Designing a minibinder for a Lokiarchaeota cytochrome P450

The target is cytochrome P450 from Candidatus Lokiarchaeota.

Target sequence: MKTFRKKDGGVIQLINKEKMMDWPVELPLIYIEYIRSERIESYGDAQKEVTKYLNSVLKDVAVPRLIEVLEGKNDEEIINALDRIENIANQNLDMARPIKPYLEDLIGKKNKDIKEKANNILELFRKEERRKELNKRRKKMKEKEDLFMQGKISAEEYADARKKYIEFRDNR

Starting binder: SLDEEEAYLEELLARAKRHLAEAKQDLKDYKKKHAGAGGAEKEAVQDVIDNLKLEIIILESYIDFLKERLKEVRERKAQ

Co-folded model of the target and the binder:
Amino acid sequence: MKTFRKKDGGVIQLINKEKMMDWPVELPLIYIEYIRSERIESYGDAQKEVTKYLNSVLKDVAVPRLIEVLEGKNDEEIINALDRIENIANQNLDMARPIKPYLEDLIGKKNKDIKEKANNILELFRKEERRKELNKRRKKMKEKEDLFMQGKISAEEYADARKKYIEFRDNR
Amino acid sequence: SLDEEEAYLEELLARAKRHLAEAKQDLKDYKKKHAGAGGAEKEAVQDVIDNLKLEIIILESYIDFLKERLKEVRERKAQ
Repeated sequence: MKTFRKKDGGVIQLINKEKMMDWPVELPLIYIEYIRSERIESYGDAQKEVTKYLNSVLKDVAVPRLIEVLEGKNDEEIINALDRIENIANQNLDMARPIKPYLEDLIGKKNKDIKEKANNILELFRKEERRKELNKRRKKMKEKEDLFMQGKISAEEYADARKKYIEFRDNR
Repeated sequence: SLDEEEAYLEELLARAKRHLAEAKQDLKDYKKKHAGAGGAEKEAVQDVIDNLKLEIIILESYIDFLKERLKEVRERKAQ
């Protein structure tokens, strides 16, 4: 792989707006051209490395530009950006996390398509939070079970923890 | 110079647009391959499809950035 400049032992940082005049503006093209030459002949682990490179470029180039589009006034461009963000979020939710506040602002807009698409992406974050909370409660219930088996808590204390876990699990 | 910067950005924009068109065609081709594939091949082709979708997002965002930069250079030349 060919690089032009190195700041931290890796590939040159992708251009942000403020550094455009000081750094090679062609760097994203070089990344894409390299990735495309490797993809045709690569499956499995090689594609995993390609994904890692793409995520780095997404973070530095695509996500900031998508945020700027969401802050703009062109509803058609906003809708197109939301479709792209949904694709990013479905593949890597953590990559889309910086966009979350801007999605929340869009819920207040008049355009129903924009509100629906923004809410669909926000639902992915809500599902993640619920999944994390469910796992946390399952772990607590398991800890109570272990304590009960050791004779350190009553059967009633364990049964209460189990009931609370089941109630949360079954009540969305 | 501003003329040289404009010409360079125009070159980059043309290259990015060519790669975008190629990536979109590749996506269509791999989606067709995916529909006819089974088992482990289908999963491997899906990974390529997922990466192509990310490449297209990057190229579209980069093209928008180049267009904005070109507008700024052209405005500076008009001053």

All structures and binding effects described here are predicted by computation; none has been measured.

1. A16→L/A23→E/E60→K ranks far lower than the starting design. On the binder's first helix, A16 and A23 only graze target L29 and R36, while E60 on the second helix forms a salt bridge with target R84. The variant cannot be placed reliably on the target. Putting lysine opposite an arginine is one plausible cause, though either alanine replacement could contribute.

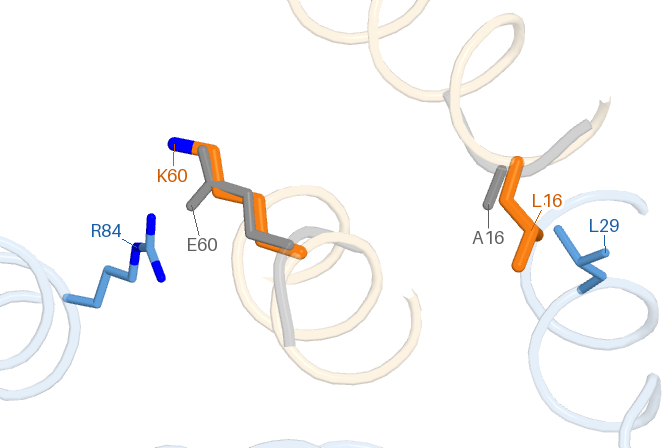
A16→L and E60→K near target L29 and R84, with old side chains gray, new ones orange and target residues blue. In every panel, a dashed line is a polar contact in that particular model; the description keeps to bonds found in a majority of the models.

2. E22→R/L54→E is also far inferior to the start by the score. Binder L54 rests against target L54, L58 and Q91, whereas E22 hardly reaches target R36. No dependable binding mode emerges, perhaps because a carboxylate is costly to bury against two leucines.

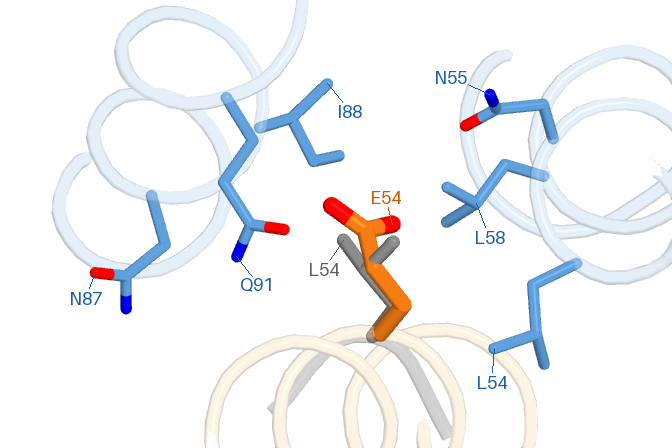
Binder L54→E among target L54, N55, L58, N87, I88 and Q91.

3. L59→Y/R69→W is expected to hurt. Binder L59 lies against target I32, and R69 has no lasting partner. The variant's position is uncertain, but tyrosine may be too bulky for the space leucine fills.

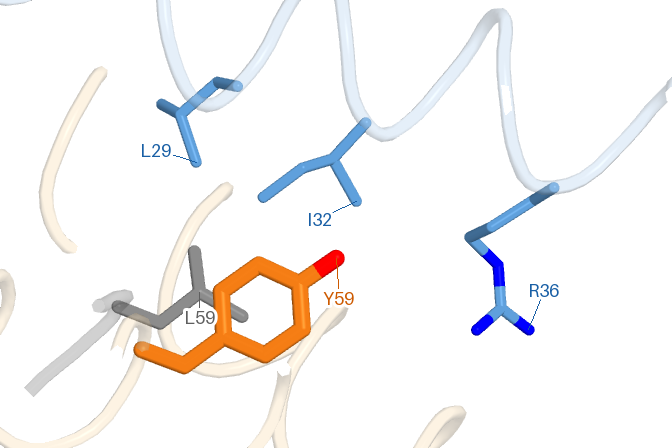
L59→Y beside target L29, I32 and R36.

4. L52→Y/E68→R ranks far higher and becomes the best design so far. Binder Y52 leans on target R39, as the leucine did. Binder E68 had a salt bridge to target R65 but also sat near the target's own E68; the arginine instead lies against target V69 and E77. Relief of like-charge repulsion may explain the gain, although the two mutations are not tested separately.

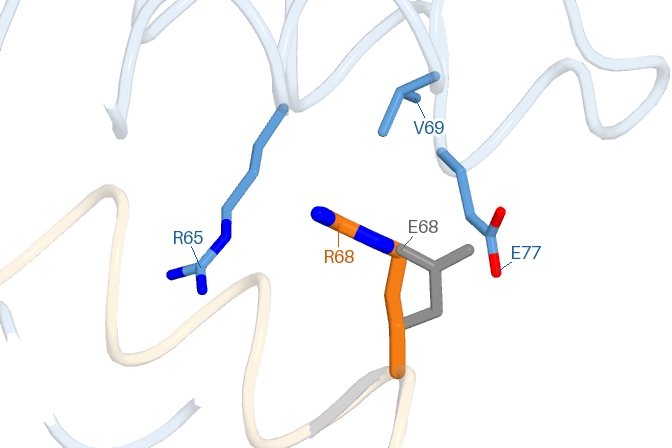
E68→R with target R65, V69 and E77.

5. H34→N/F65→I is expected to hurt badly relative to the step 4 design. Binder H34 has no stable target contact, while F65 sits against target V25 and R65. The variant finds no reliable placement, possibly because the shorter, branched isoleucine cannot cover the same surface as the ring.

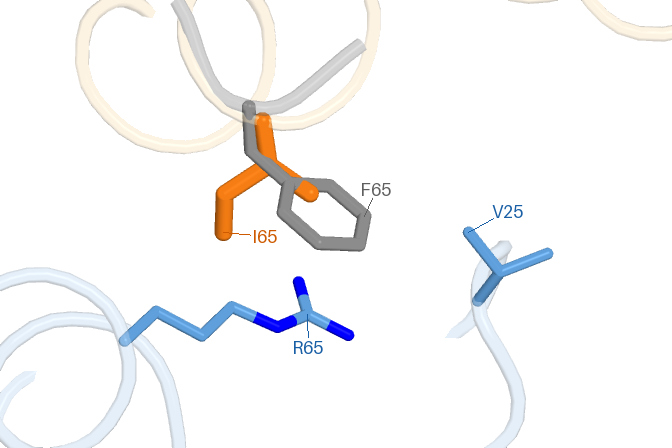
F65→I near target V25 and R65.

6. V48→A/D50→F/F65→R ranks far lower. Beforehand, binder V48 brushes target Q47, D50 has a backbone hydrogen bond with target Q91, and F65 meets target V25 and R65. The new contacts are uncertain. Arginine would remove the ring and bring positive charge toward target R65, but the other mutations may share the blame.

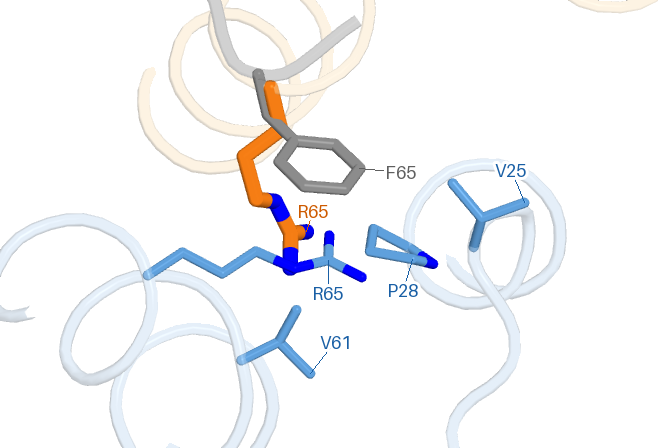
F65→R with target V25, P28, V61 and R65.

7. A16→L/E60→R is much inferior by the score, and the complex is poorly defined. Binder A16 had skimmed target L29, and E60 had rested on target R84. As in step 1, a larger residue at 16 accompanies a positive charge at 60, so crowding and repulsion remain competing explanations.

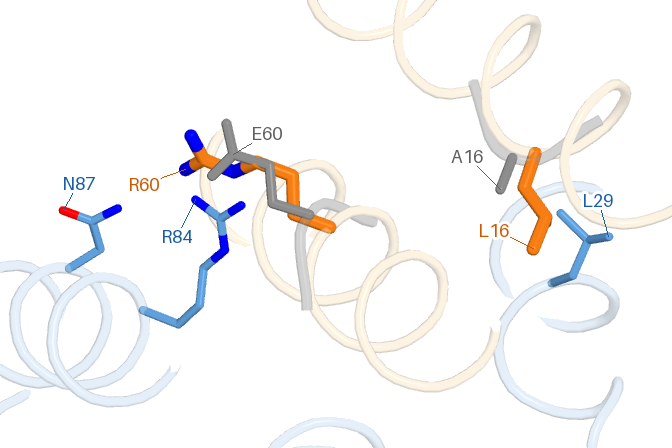
A16→L and E60→R with target L29, R84 and N87.

8. D50→E/R68→L is expected to hurt considerably. Binder E50 gives up the backbone hydrogen bond with target Q91 for glancing contacts with target T51, N55 and Q91. L68 keeps target E77 but loses V69, and binder Y52 leaves target R39. A new salt bridge from binder K71 to target E77 does not compensate. Leucine probably suits this acidic neighbor less than arginine does.

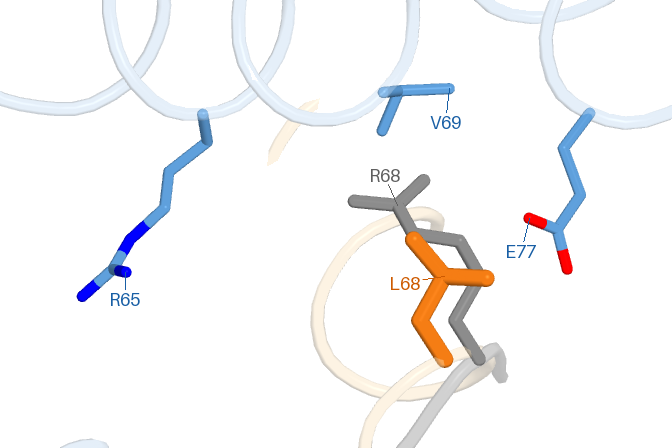
R68→L beside target R65, V69 and E77.

9. E55→V/I58→P/K71→T ranks far lower, with no trustworthy arrangement of the complex. Binder E55 had salt bridges to target R36 and R39, I58 nestled among target I32, L54, V57 and L58, and K71 just reached target N74. Valine cannot form those bridges, and proline likely distorts the helix at the center of the interface.

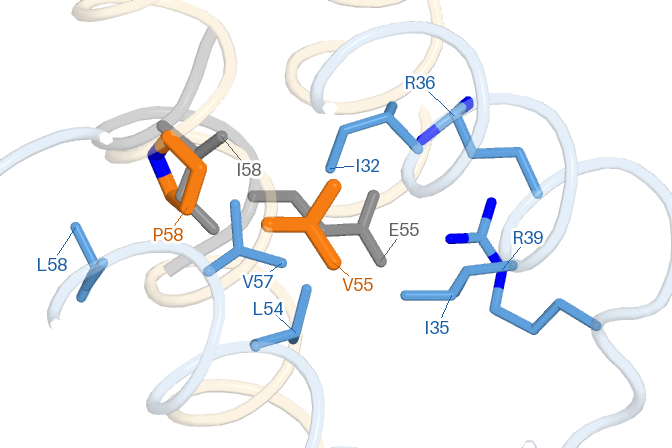
I58→P and E55→V with target I32, I35, R36, R39, L54, V57 and L58.

10. D47→V/D64→Y is far inferior by the score. Binder V47 makes fuller contact with target Q47, and Y64 lies against target N80 and R84 while hydrogen bonding to the backbone of target E77. However, the D64 salt bridge to target R84 disappears, as do the contacts of binder E60 with that arginine and F65 with target V25. The charge pairing may be worth more than the added surface.

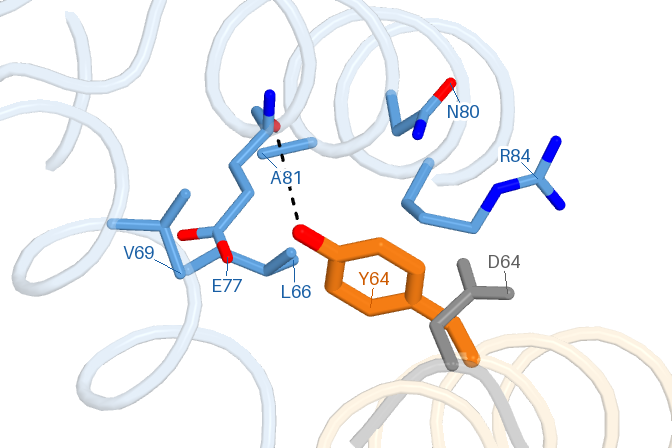
D64→Y among target L66, V69, E77, N80, A81 and R84.

11. E22→D/E60→F is expected to hurt greatly, and leaves the binder's placement unresolved. Binder E22 had only a marginal contact with target R36, while E60 lay on target R84. Phenylalanine is uncharged, so the results at position 60 may reflect losing the acid as much as adding a base.

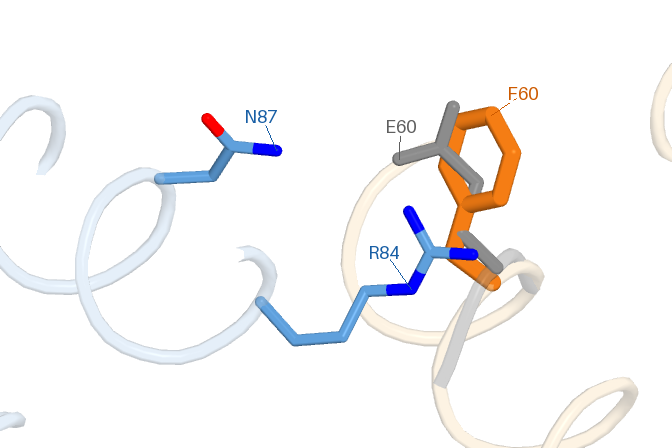
E60→F near target R84 and N87.

12. Y62→L/K71→H ranks much lower. Binder Y62 hydrogen bonds to the backbone of target V25 and covers target P28 and L29. Leucine touches target V25 and L29 but lacks the hydroxyl, H71 loses a faint contact with target N74, and binder E55 comes off target I32. The missing hydrogen bond may matter in this background.

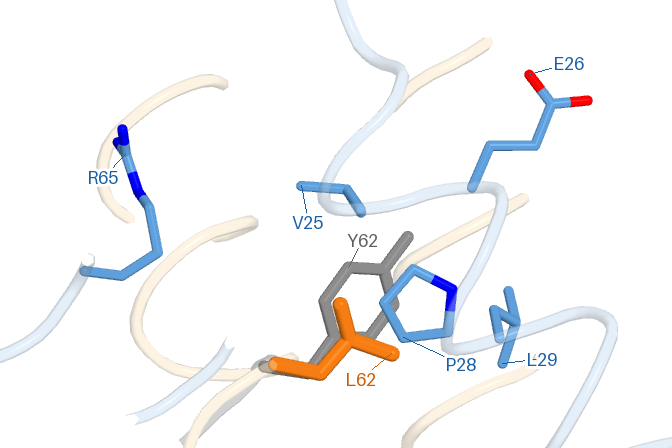
Y62→L with target V25, E26, P28, L29 and R65.

13. H19→N/Y30→W/R69→K is superior by the score to the step 4 design and is carried forward. Binder N19 keeps the histidine's hydrogen bond to target E33 while dropping its contact with target R36. W30 reaches target Y43, which the tyrosine did not steadily do, and K69 loses a slight touch on target V25. Hydrogen bonds also appear from binder K33 and N51 to target Y43 and Q47, respectively. The added aromatic contact is a plausible contributor.

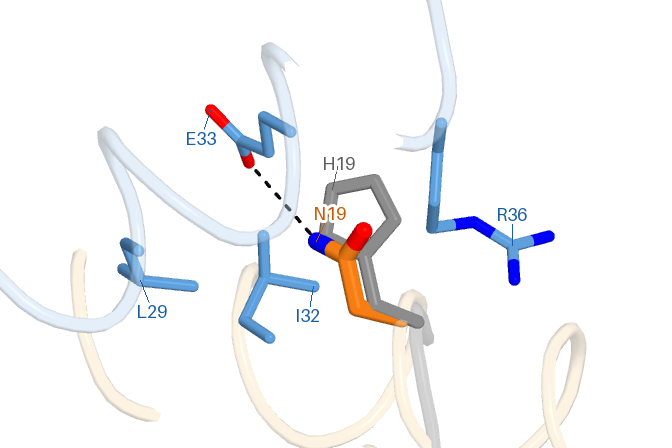
H19→N beside target L29, I32, E33 and R36.

14. L54→K/S61→F/Y62→L ranks higher again and is now the best design so far. Binder S61 scarcely met the target, whereas F61 engages target V61, A62, R65 and L66. Binder K54 keeps target L54 and Q91, adds target L58 and hydrogen bonds to target N55. Unlike the glutamate of step 2, lysine offers a long nonpolar stem beneath its charge. L62 again loses the hydrogen bond to target V25, and binder E55 loses its bridge to target R36, so the gains at 54 and 61 may offset these costs.

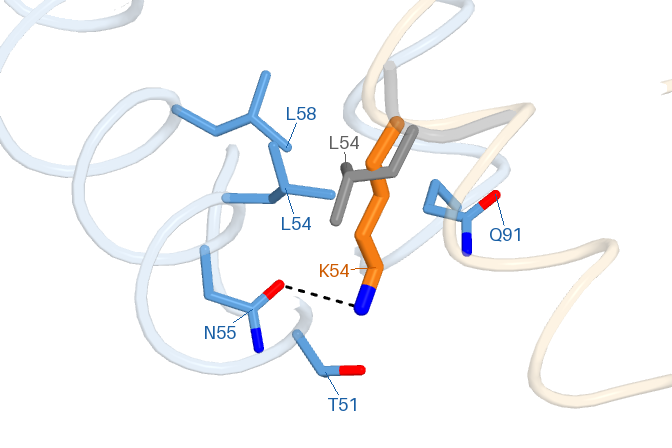
Binder L54→K with target T51, L54, N55, L58 and Q91.

15. A16→D/A44→P/E55→Q ranks far lower than the step 14 design. The three positions lose their respective contacts with target L29, Y43 and L54. The binder shifts, breaking the links from its N19, D26 and N51 to target E33, R36 and the Q47 backbone. A charge beside a leucine, a helical proline or the lost acid could each be responsible.

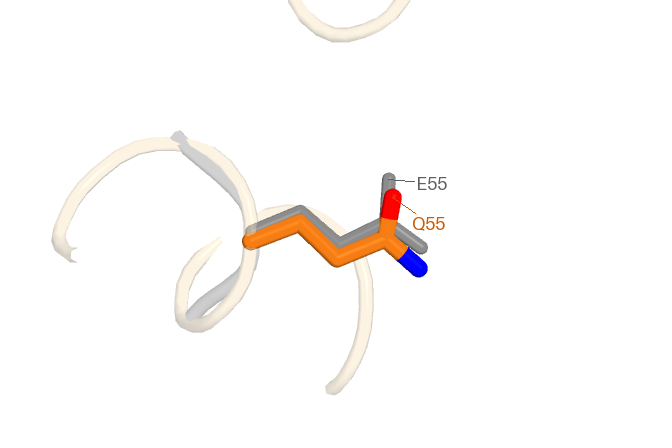
E55→Q, with no target residue near enough to draw.

16. L59→Y/L66→D is expected to hurt substantially. Binder Y59 meets target K19 instead of I32, and D66 abandons the leucine's contact with target V25. Binder W30 and V48 also leave target Y43, and F61 leaves target V61. Both mutated sites seem to prefer aliphatic side chains, consistent with step 3 for position 59.

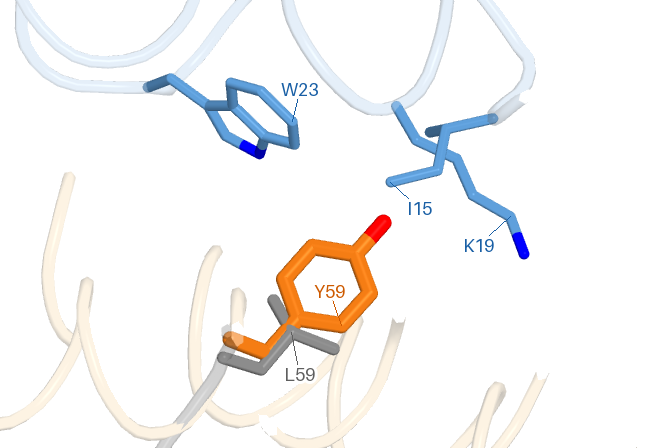
L59→Y with target I15, K19 and W23.

17. R15→A/E22→N/L59→I is inferior by the score. In the best design so far, binder R15 and E22 form salt bridges with target E33 and R36; their replacements merely graze target L29 and R36. I59 retains target I32, although binder F61 loses target V61. The missing charge pairs are the likeliest explanation.

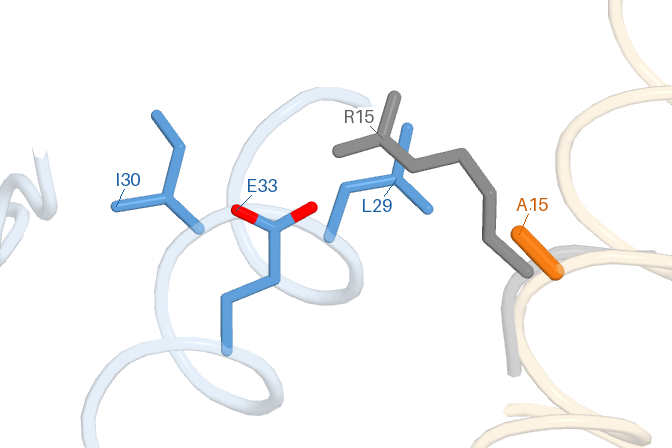
R15→A near target L29, I30 and E33.

18. Y52→L/L62→Y, which restores two starting residues, ranks far lower. Binder Y52 by now hydrogen bonds to target E41, whereas leucine only brushes target R36. Y62 regains target P28 and the bond to the V25 backbone, yet binder F61 slips off target V61. Losing the E41 bond may be costly, or neighboring rings at 61 and 62 may fit poorly together.

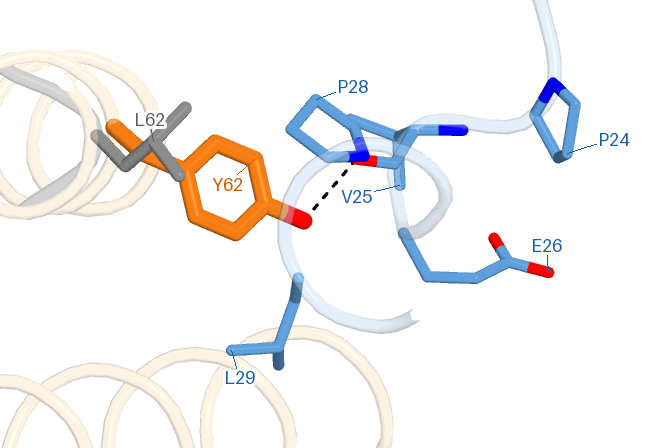
L62→Y with target P24, V25, E26, P28 and L29.

The best design overall comes from step 14. It carries H19→N/Y30→W/L52→Y/L54→K/S61→F/Y62→L/E68→R/R69→K, ranks far higher than the start and has a confidently predicted interface.

Final binder: SLDEEEAYLEELLARAKRNLAEAKQDLKDWKKKHAGAGGAEKEAVQDVIDNYKKEIIILEFLIDFLKRKLKEVRERKAQ

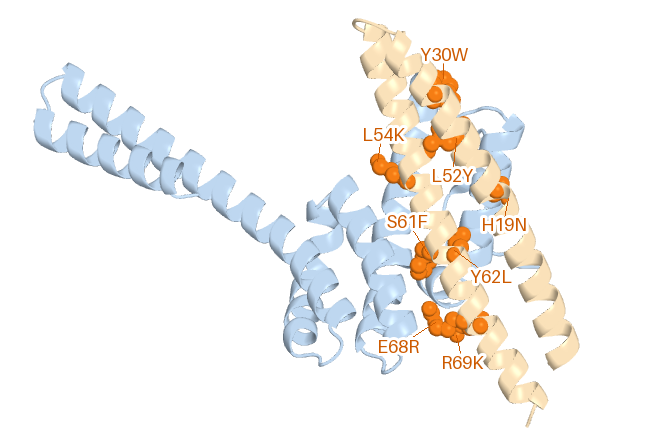
The whole final complex, with the target pale blue, the binder pale orange and side chains that differ from the start as orange spheres.

The predictions favor a largely nonpolar face on the binder's second helix. I57, I58 and L59 cover the patch around target I32, L54 and L58, F61 fills the space by target V61 and A62, and L62, F65 and L66 gather around target V25. Position 54 accepts leucine or lysine, while the choice of leucine or tyrosine at 62 appears to depend on its neighbors. On the first helix, a large aromatic at 30 reaches target Y43.

Around that face, the predictions favor complementary polar groups: acids at binder 60 and 64 for target R84, acids at 22 and 26 for target R36, and arginines at 15 and 68 for target E33 and E77. Binder N19, N51 and Y52 supply hydrogen bonds to target E33, T51 and E41. Lower-ranked variants suggest avoiding helical prolines, acids at 54 or 66, larger residues at 16, tyrosine at 59 and loss of the ring at 65. Every step changes several residues, so each of these preferences is an inference.